# Editing a nanobody against CbiX

The target is the cobalamin biosynthesis protein CbiX from Betaproteobacteria.

Target sequence: MKTALILFAHGARDPEWANPMRRVQAVVRQRVTDVPVELAFLEFMTPALPECAAQLVGAGAKKVVILPMFIARGGHLKNEAPEILATLRSTYPDVEFSMSGPIGENELVIQAMATAGLELAGL

Starting nanobody binder, numbered sequentially along the chain: EVQLLESGGGLVQPGGSLRLSCAASGRTSEIYVMGWFRQAPGKGREFVATISRITGSAYYGDSVKGRFTISRDNSKNTAYLQMNSLRAEDTAVYYCAALTLYRGSGGYFPLIAYWGQGTQVTVSS

Structure prediction before any mutation:
């Protein structure tokens, strides 16, 4: 079963906005084998989420995991995640779609942010 | 809202060809993907082909690769499915779909799929 990962970010008009997320994508790609890892955006930047999903399904993905690249859940994910998943599942009924909680709620990420924050503050 | 109108279905002999069209109207600026899906009697809906309206990149289901070609004309908000080397198992109702991502207020971005009413393709000897 072919699994693919979408790193799903908000996007911004500034093209450099996504550079940290591109760095995460590169690191993830180095650590997995035969798993496509793609960055997709909610607005301002390409590919948009539906374009990215179409690309991965067309390339043969049977399982697509969406990881929101957000610090917190916010209104977007709290209200929209079930609707996004329902639309993708109904569009591609032979593909398993799932969406995790936002990466910022992951304990490893929380610890890394705290460590980096102390270093930046000279503490 | 988006409305989709399919045309071009019909009866054709095995080995023949048909071209389906799907014209989109309404709020078409937010359509990112158009595609074709089909449903044979007693079966679930099957992915046939999709095309990005932004890049023109096209993707196909395994059962139709090499025989079907999806294309677009963004000036007419229309997607086309050229179906060649048709087989009996291609018999189905073919549905056009459009996936939209709207910009809402307050950071709300609904992803919505719109569907046409379908056009029958029958491949019969």
């Amino acid at each position: 079963m072919k699994t693919a990962l979408i790193l799903f970010a908000h996007g911004a008009r500034d093209p450099e906005w996504a550079n940290p997320m591109r760095r995460v994508q590169a690191v993830v790609r180095q650590r997995v084998t035969d798993v496509p890892v793609e960055l997709a955006f909610l607005e301002f930047m390409t590919p948009a989420l539906p374009e990215c999903a179409a690309q991965l399904v067309g390339a043969g993905a049977k399982k697509v995991v969406i990881l929101p690249m957000f610090i917190a859940r916010g209104g977007h994910l709290k209200n929209e995640a079930p609707e996004i998943l329902a639309t993708l599942r109904s569009t591609y009924p032979d593909v398993e779609f799932s969406m995790s909680g936002p990466i910022g709620e992951n304990e490893l990420v929380i610890q890394a942010m705290a460590t980096a924050g102390l270093e930046l503050a000279g503490l | 809202e988006v409305q989709l109108l399919e045309s071009g279905g019909g009866l054709v002999q095995p080995g023949g060809s048909l071209r389906l069209s799907c014209a989109a109207s309404g709020r078409t600026s937010e359509i990112y993907v158009m595609g074709w899906f089909r449903q044979a009697p007693g079966k679930g809906r099957e992915f046939v082909a999709t095309i990005s309206r932004i890049t023109g990149s096209a993707y196909y289901g395994d059962s139709v690769k090499g025989r079907f070609t999806i294309s677009r004309d963004n000036s007419k908000n229309t997607a086309y499915l050229q179906m060649n080397s048709l087989r009996a198992e291609d018999t189905a109702v073919y549905y056009c779909a459009a996936l939209t991502l709207y910009r809402g207020s307050g950071g709300y971005f609904p992803l919505i799929a719109y569907w046409g009413q379908g056009t029958q393709v029958t491949v019969s000897s």

All structures and changes in binding described here are predictions rather than measurements.

## Variant 1

The binder's Ser52, which hydrogen-bonds to target Glu51, becomes Leu, and Pro110, which grazes target Glu80, becomes Lys. The pair is predicted to strengthen binding greatly, making this variant the current lead.

Leu52 packs against target Glu51, while Lys110 only brushes target Glu83. Elsewhere, binder Leu101 and Phe109 gain contacts with target Pro50 and Phe8, respectively, and some other contacts lapse. Better packing or added positive charge near acidic residues may help, but neither edit is isolated.

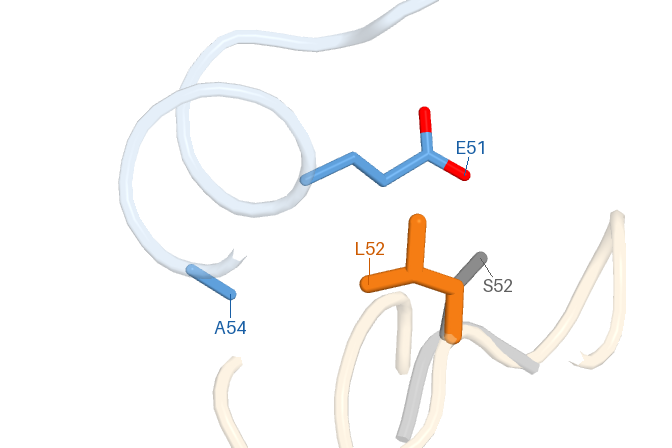
Ser52 to Leu, with the old side chain gray, the new one orange, and target Glu51 and Ala54 blue. The close-ups each come from a single predicted structure, whose polar contacts are dashed; the description keeps to bonds found in a majority of the models.

## Variant 2

Binder Ser57, with no stable target contact, becomes Thr. Leu111, which rests against target Pro50, Ile84, Thr87 and Leu88, becomes Phe. Predicted affinity falls sharply, and the lead stands.

No reliable bound structure emerges, so contacts cannot show which edit is responsible.

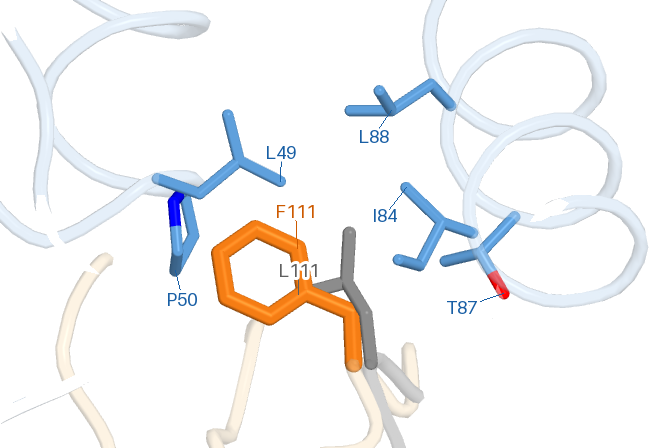
Leu111 to Phe, overlaid on the earlier pose beside target Pro50, Ile84 and Leu88.

## Variant 3

Binder Arg103, lying against target Leu42 and Glu43, becomes Asn. Phe109, which touches target Phe8, Leu42, His76 and Ile84, becomes Tyr. The variant loses much of its predicted affinity and is dropped.

Its placement is uncertain. Shortening Arg103 and removing its charge near target Glu43 is one possible cause.

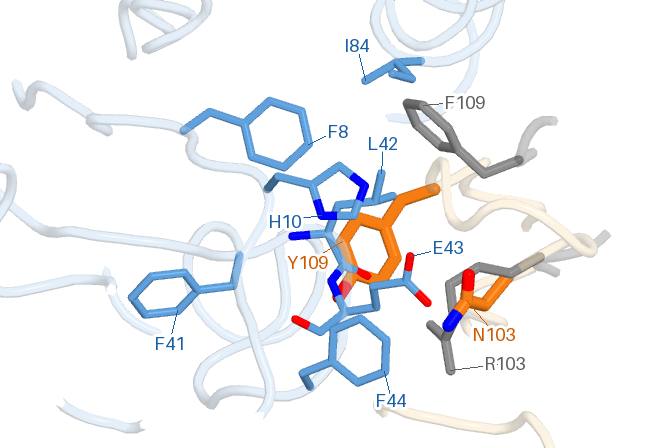
Phe109 to Tyr and Arg103 to Asn, overlaid on the earlier pose near target Phe8, Leu42 and Glu43.

## Variant 4

The edits are Leu101 to Val and Leu111 to Thr, at binder positions that both touch target Pro50. Computed binding is far worse than that of the current lead, so neither is kept.

The new contacts are unresolved, but the small, polar Thr may poorly cover the hydrophobic patch around target Ile84 and Leu88.

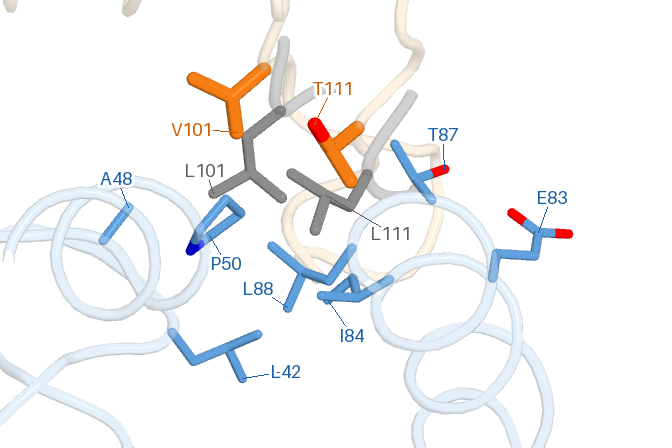
Leu111 to Thr and Leu101 to Val, with target Leu42, Pro50, Ile84 and Leu88.

## Variant 5

Binder Tyr59, which lies on target Gln55 and Gly58, becomes Arg, and Leu111, on the hydrophobic patch, becomes Val. With these edits, the nanobody is predicted to become a much weaker binder, and the lead is unchanged.

No dependable complex is found. Val is nonpolar but may be too short for the patch, and losing the ring at position 59 could also matter.

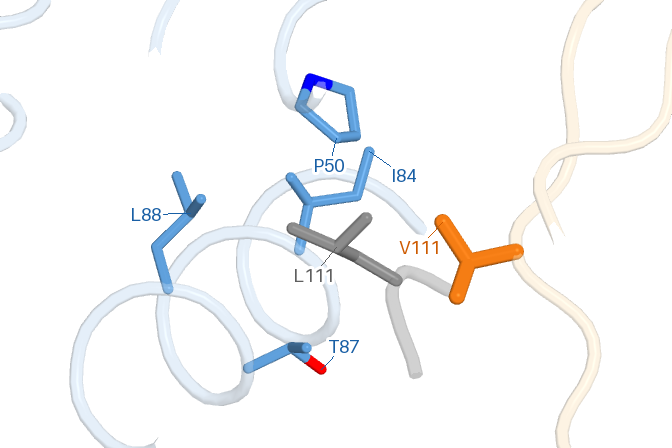
Leu111 to Val, with target Pro50, Ile84, Thr87 and Leu88.

## Variant 6

Binder Phe109, beside target Leu42 and His76, becomes His, and Leu111, on the hydrophobic patch, becomes Asn. This binder is expected to stick far less well than the current lead and is set aside.

Its position on the target is unclear. Both edits put polar groups against largely nonpolar surfaces, where shedding water is probably costly.

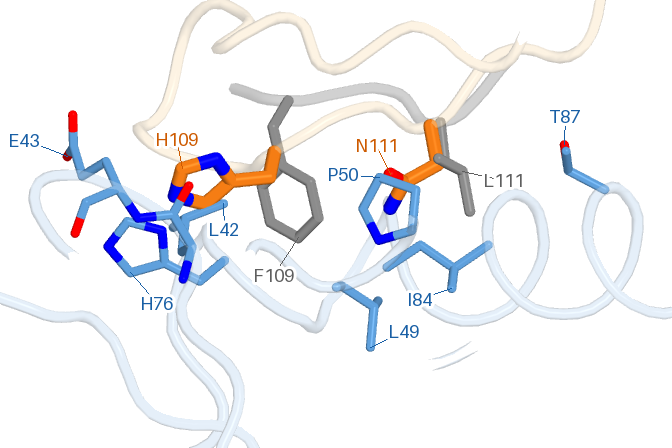
Phe109 to His and Leu111 to Asn, overlaid on the earlier pose near target Leu42, Pro50, His76 and Ile84.

## Variant 7

Binder Ile54, which skims target Thr46 and Glu51, and Ile112, which skims target Thr87, both become Val. The edits are predicted to weaken binding greatly and are discarded.

There is no trustworthy bound model, and such faint original contacts do not explain the loss.

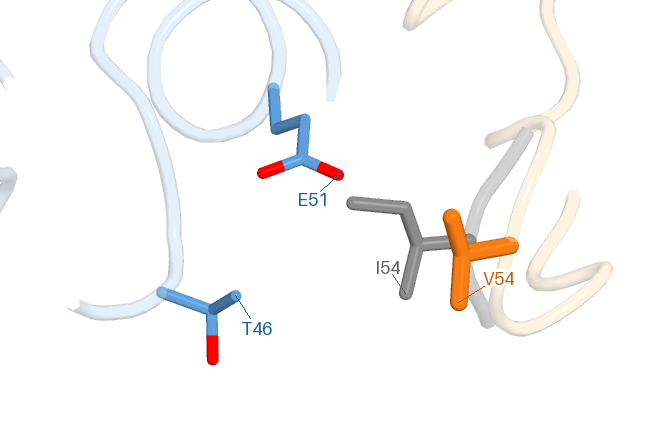
Ile54 to Val, overlaid on the earlier pose beside target Thr46 and Glu51.

## Variant 8

Binder Tyr108, resting on target Glu80, becomes Arg, and Leu111, on the hydrophobic patch, becomes Phe. Modelled affinity climbs, and this variant becomes the current lead.

Arg108 forms a salt bridge with target Glu83, lies against target Asn79 and Glu80, and hydrogen-bonds to the Asn79 backbone. Phe111 keeps leucine's contacts and also reaches target Leu49. Charge pairing and fuller packing may both contribute. Phe111 can evidently be accommodated, which casts suspicion on Ser57 to Thr in variant 2.

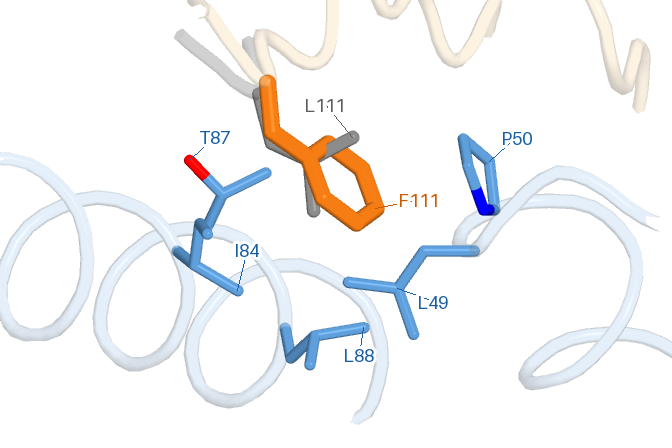
Leu111 to Phe, with target Leu49, Pro50, Ile84, Thr87 and Leu88.

## Variant 9

Binder Ile54, now packed against target Thr46 and Glu51, becomes Ser. Tyr59, on target Gln55 and Gly58, becomes Phe. The variant gains predicted affinity and takes over as the current lead.

Ser54 makes side-chain and backbone hydrogen bonds to target Glu51, and the backbone of binder Arg53 joins in. Phe59 retains tyrosine's contacts. Better satisfaction of the glutamate's carboxylate is a plausible reason, although the edits are not tested separately.

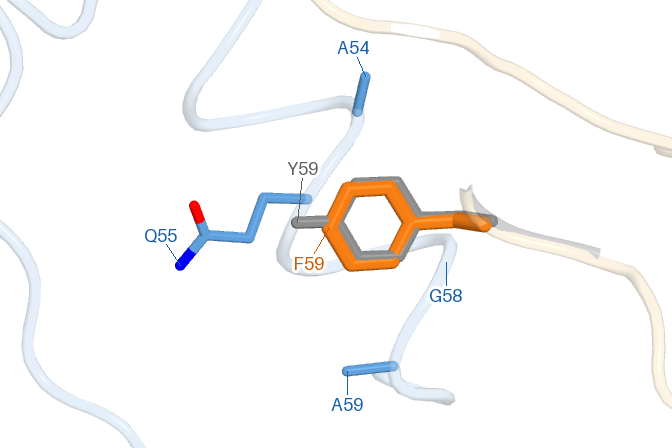
Tyr59 to Phe, with target Ala54, Gln55, Gly58 and Ala59.

## Variant 10

Binder Leu52, against target Glu51, becomes Phe. Phe109, now among target His10, Leu42, Glu43, His76 and Glu80, becomes Ile. Predicted binding is much poorer than that of the current lead, which stays.

The binder cannot be placed reliably. Phe may crowd position 52, or the branched Ile may fit badly where a flat ring sat.

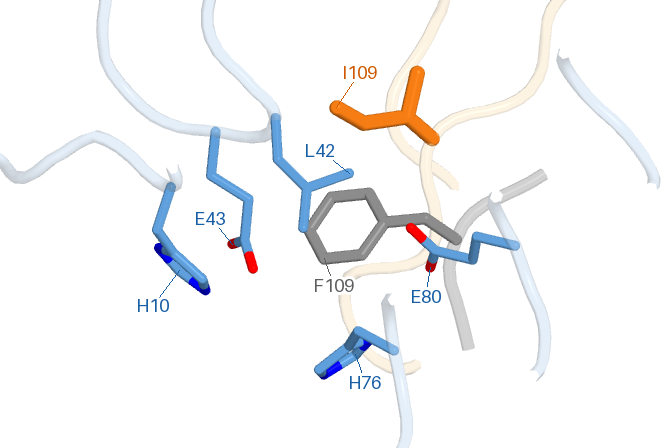
Phe109 to Ile, with target His10, Leu42, Glu43, His76 and Glu80.

## Variant 11

Binder Leu99, touching target Thr91 and Tyr92, becomes Val, and Phe111, on the hydrophobic patch, becomes Tyr. The nanobody becomes a far weaker binder in the prediction, and both edits are dropped.

No clear binding arrangement results. Tyr may bury an unpaired hydroxyl, while Val may fall short of leucine's partners.

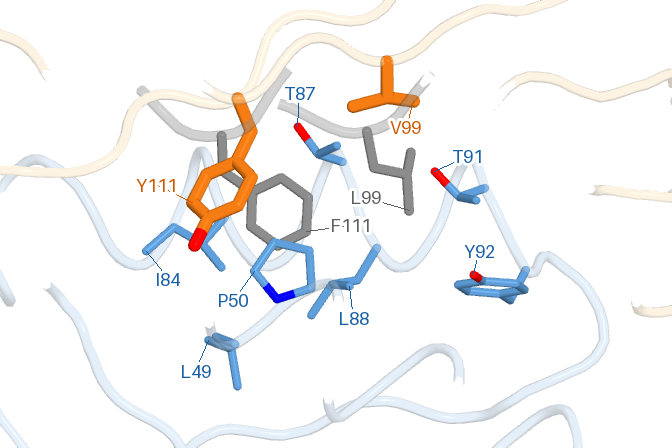
Phe111 to Tyr and Leu99 to Val, with target Pro50, Ile84, Thr91 and Tyr92.

## Variant 12

Binder Phe59, on target Gln55 and Gly58, becomes His. Gly107, in light contact with target His76 and Glu80, becomes Pro. This binder is predicted to hold the target far less well than the current lead and is not kept.

The complex is uncertain. Pro could distort the CDR3 loop by restricting its backbone, or His could be too polar at position 59.

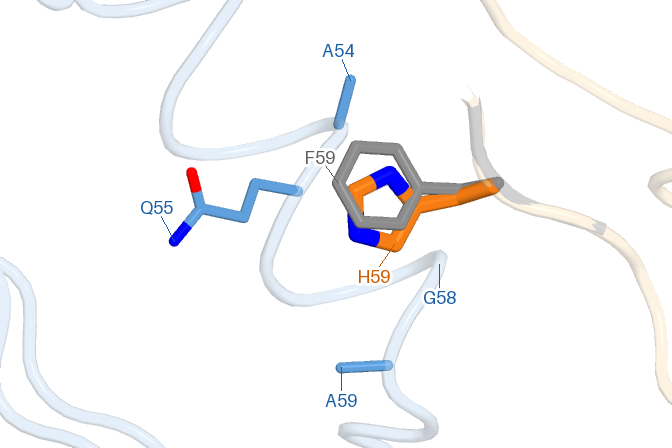
Phe59 to His, overlaid on the earlier pose beside target Gln55 and Gly58.

## Variant 13

Binder Leu101, on target Leu42 and Pro50, becomes Ser, and Phe109, also against target Leu42, becomes Tyr. The pair is predicted to leave binding about unchanged, so the lead remains.

Ser101 still touches target Pro50. Tyr109 packs against target Phe8, Leu42 and Ile84 and keeps the backbone hydrogen bond to target Glu80. Binder Arg103 gains a hydrogen bond to target His10, perhaps offsetting lost contacts. The tolerance of Tyr here suggests that Arg103 to Asn was the costly edit in variant 3.

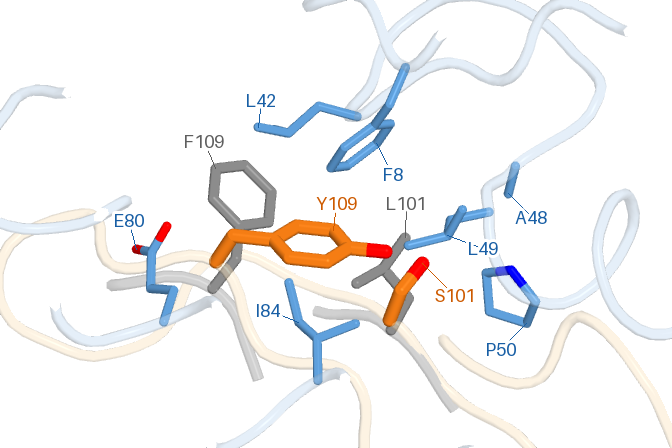
Phe109 to Tyr and Leu101 to Ser, with target Phe8, Leu42, Pro50 and Glu80.

## Variant 14

Binder Phe59, against target Gln55 and Gly58, becomes Val, and Phe111, on the hydrophobic patch, becomes Glu. Computed affinity drops steeply, and the variant is discarded.

Although no firm structure is available, burying a carboxylate among nonpolar residues is probably unfavorable. Val59 may also give up packing.

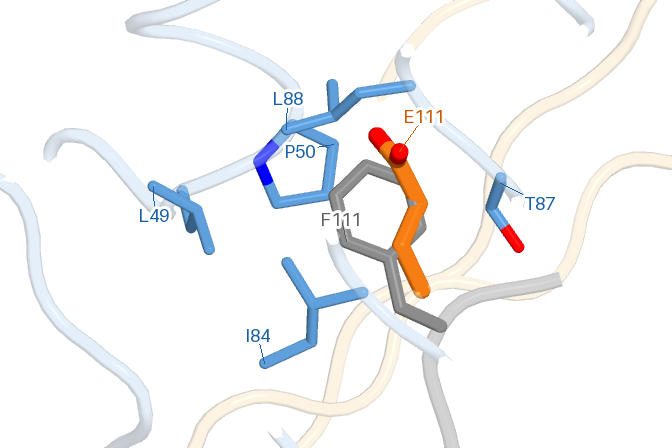
Phe111 to Glu, overlaid on the earlier pose beside target Leu49, Ile84 and Leu88.

## Variant 15

Binder Leu52, on target Glu51, becomes His, and Ala113, which just reaches target Thr87 and Thr91, becomes Thr. The variant suffers a large predicted loss of affinity, leaving the lead in place.

Its contacts cannot be assigned. As in variant 10, a ring may fit poorly at position 52, though both variants carry a second edit.

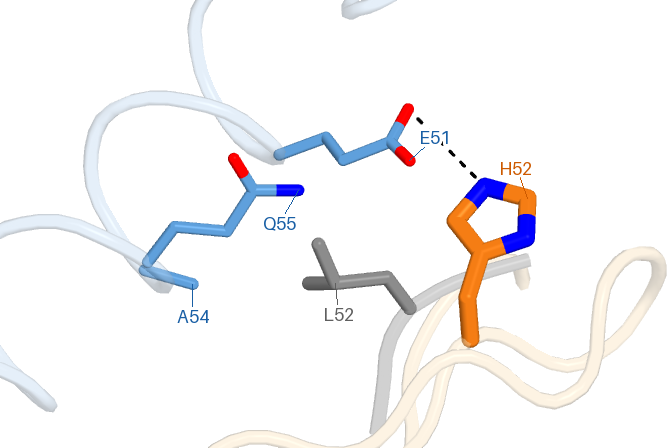
Leu52 to His, with target Glu51, Ala54 and Gln55.

## Variant 16

Binder Arg53, whose backbone hydrogen-bonds to target Glu51, becomes His. Leu99, on target Thr91 and Tyr92, becomes Ile. Modelled binding is far worse than that of the current lead, and neither edit is retained.

No convincing complex forms. Ile, like Val in variant 11, branches next to the backbone, a shape that may not suit position 99.

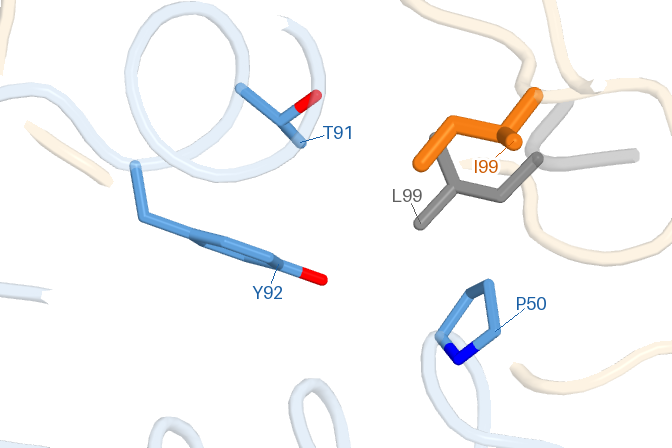
Leu99 to Ile, with target Pro50, Thr91 and Tyr92.

## Variant 17

Binder Leu99, on target Thr91 and Tyr92, becomes Phe, and Phe109, in the site around target Leu42, becomes Leu. The result is a weaker predicted binder, so the lead holds.

Phe99 loses contact with target Tyr92. Leu109 keeps target Leu42 and Glu80 but no longer meets His10, Glu43 or His76. Reduced packing at either position could explain the decline.

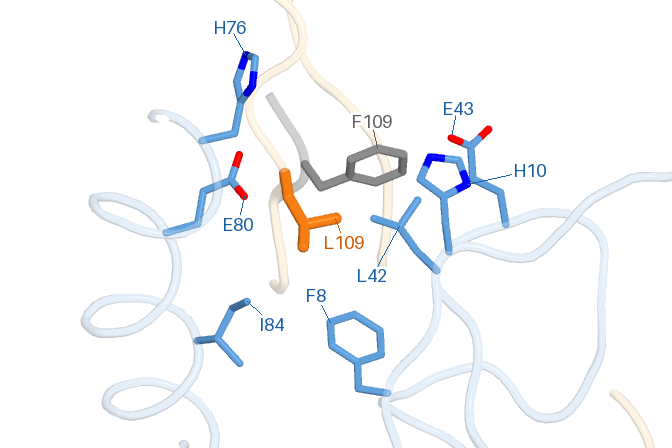
Phe109 to Leu, with target His10, Leu42, Glu43, His76 and Glu80.

## Variant 18

Binder Arg108, salt-bridged to target Glu83, becomes Asn, and Phe111, on the hydrophobic patch, returns to Leu. This binder is expected to stick about as well as the current lead, which is retained.

Asn108 touches target Glu80 without the salt bridge, and Leu111 covers the patch except for target Leu88. Neither the bridge nor the ring appears essential in this background, and the contacts do not explain why their loss costs so little.

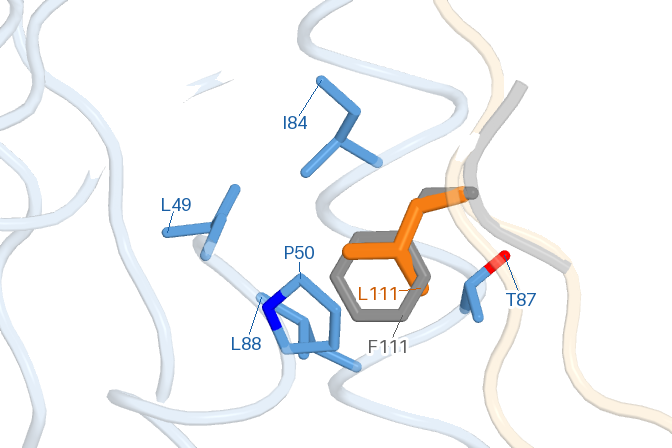
Phe111 to Leu, with target Leu49, Pro50, Ile84, Thr87 and Leu88.

## What the target wants from a binder

The best design is variant 9, which has a confidently modelled interface and is predicted to bind far better than the start. It carries Ser52 to Leu, Ile54 to Ser, Tyr59 to Phe, Tyr108 to Arg, Pro110 to Lys and Leu111 to Phe.

Final sequence: EVQLLESGGGLVQPGGSLRLSCAASGRTSEIYVMGWFRQAPGKGREFVATILRSTGSAFYGDSVKGRFTISRDNSKNTAYLQMNSLRAEDTAVYYCAALTLYRGSGGRFKFIAYWGQGTQVTVSS

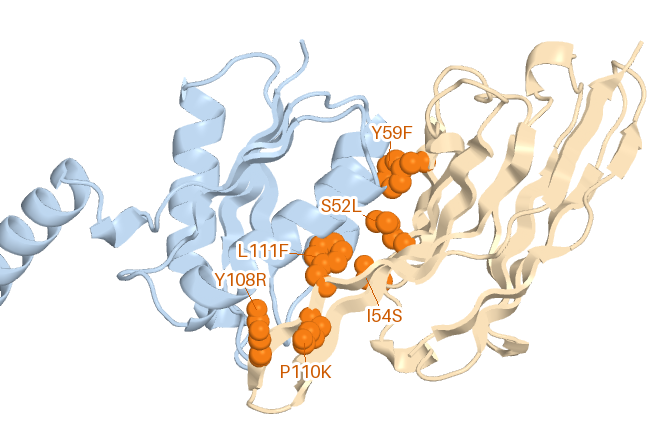
The final complex, with the target pale blue, the binder pale orange and the changed side chains as orange spheres.

The predictions favor a hydrophobic center in the binder's CDR3: Phe or Leu at 111 against target Pro50 and Ile84, Phe or Tyr at 109 against target Leu42, and Leu at 99 against target Thr91 and Tyr92. Nearby, binder Arg103 and Arg108 pair with target Glu43 and Glu83, although Arg108 appears replaceable.

In CDR2, they favor Leu52 and a small hydrogen-bonding Ser54 around target Glu51, with Phe or Tyr at 59 over target Gln55 and Gly58. Binder Tyr32, Val33, Phe37, Arg45, Phe47 and Trp115 complete the interface but are untested.

The predictions argue against short, polar or charged residues at 111, aliphatic residues or His at 109, rings at 52, and Val, Ile or Phe at 99. Because every variant combines two edits, each of these preferences remains an inference.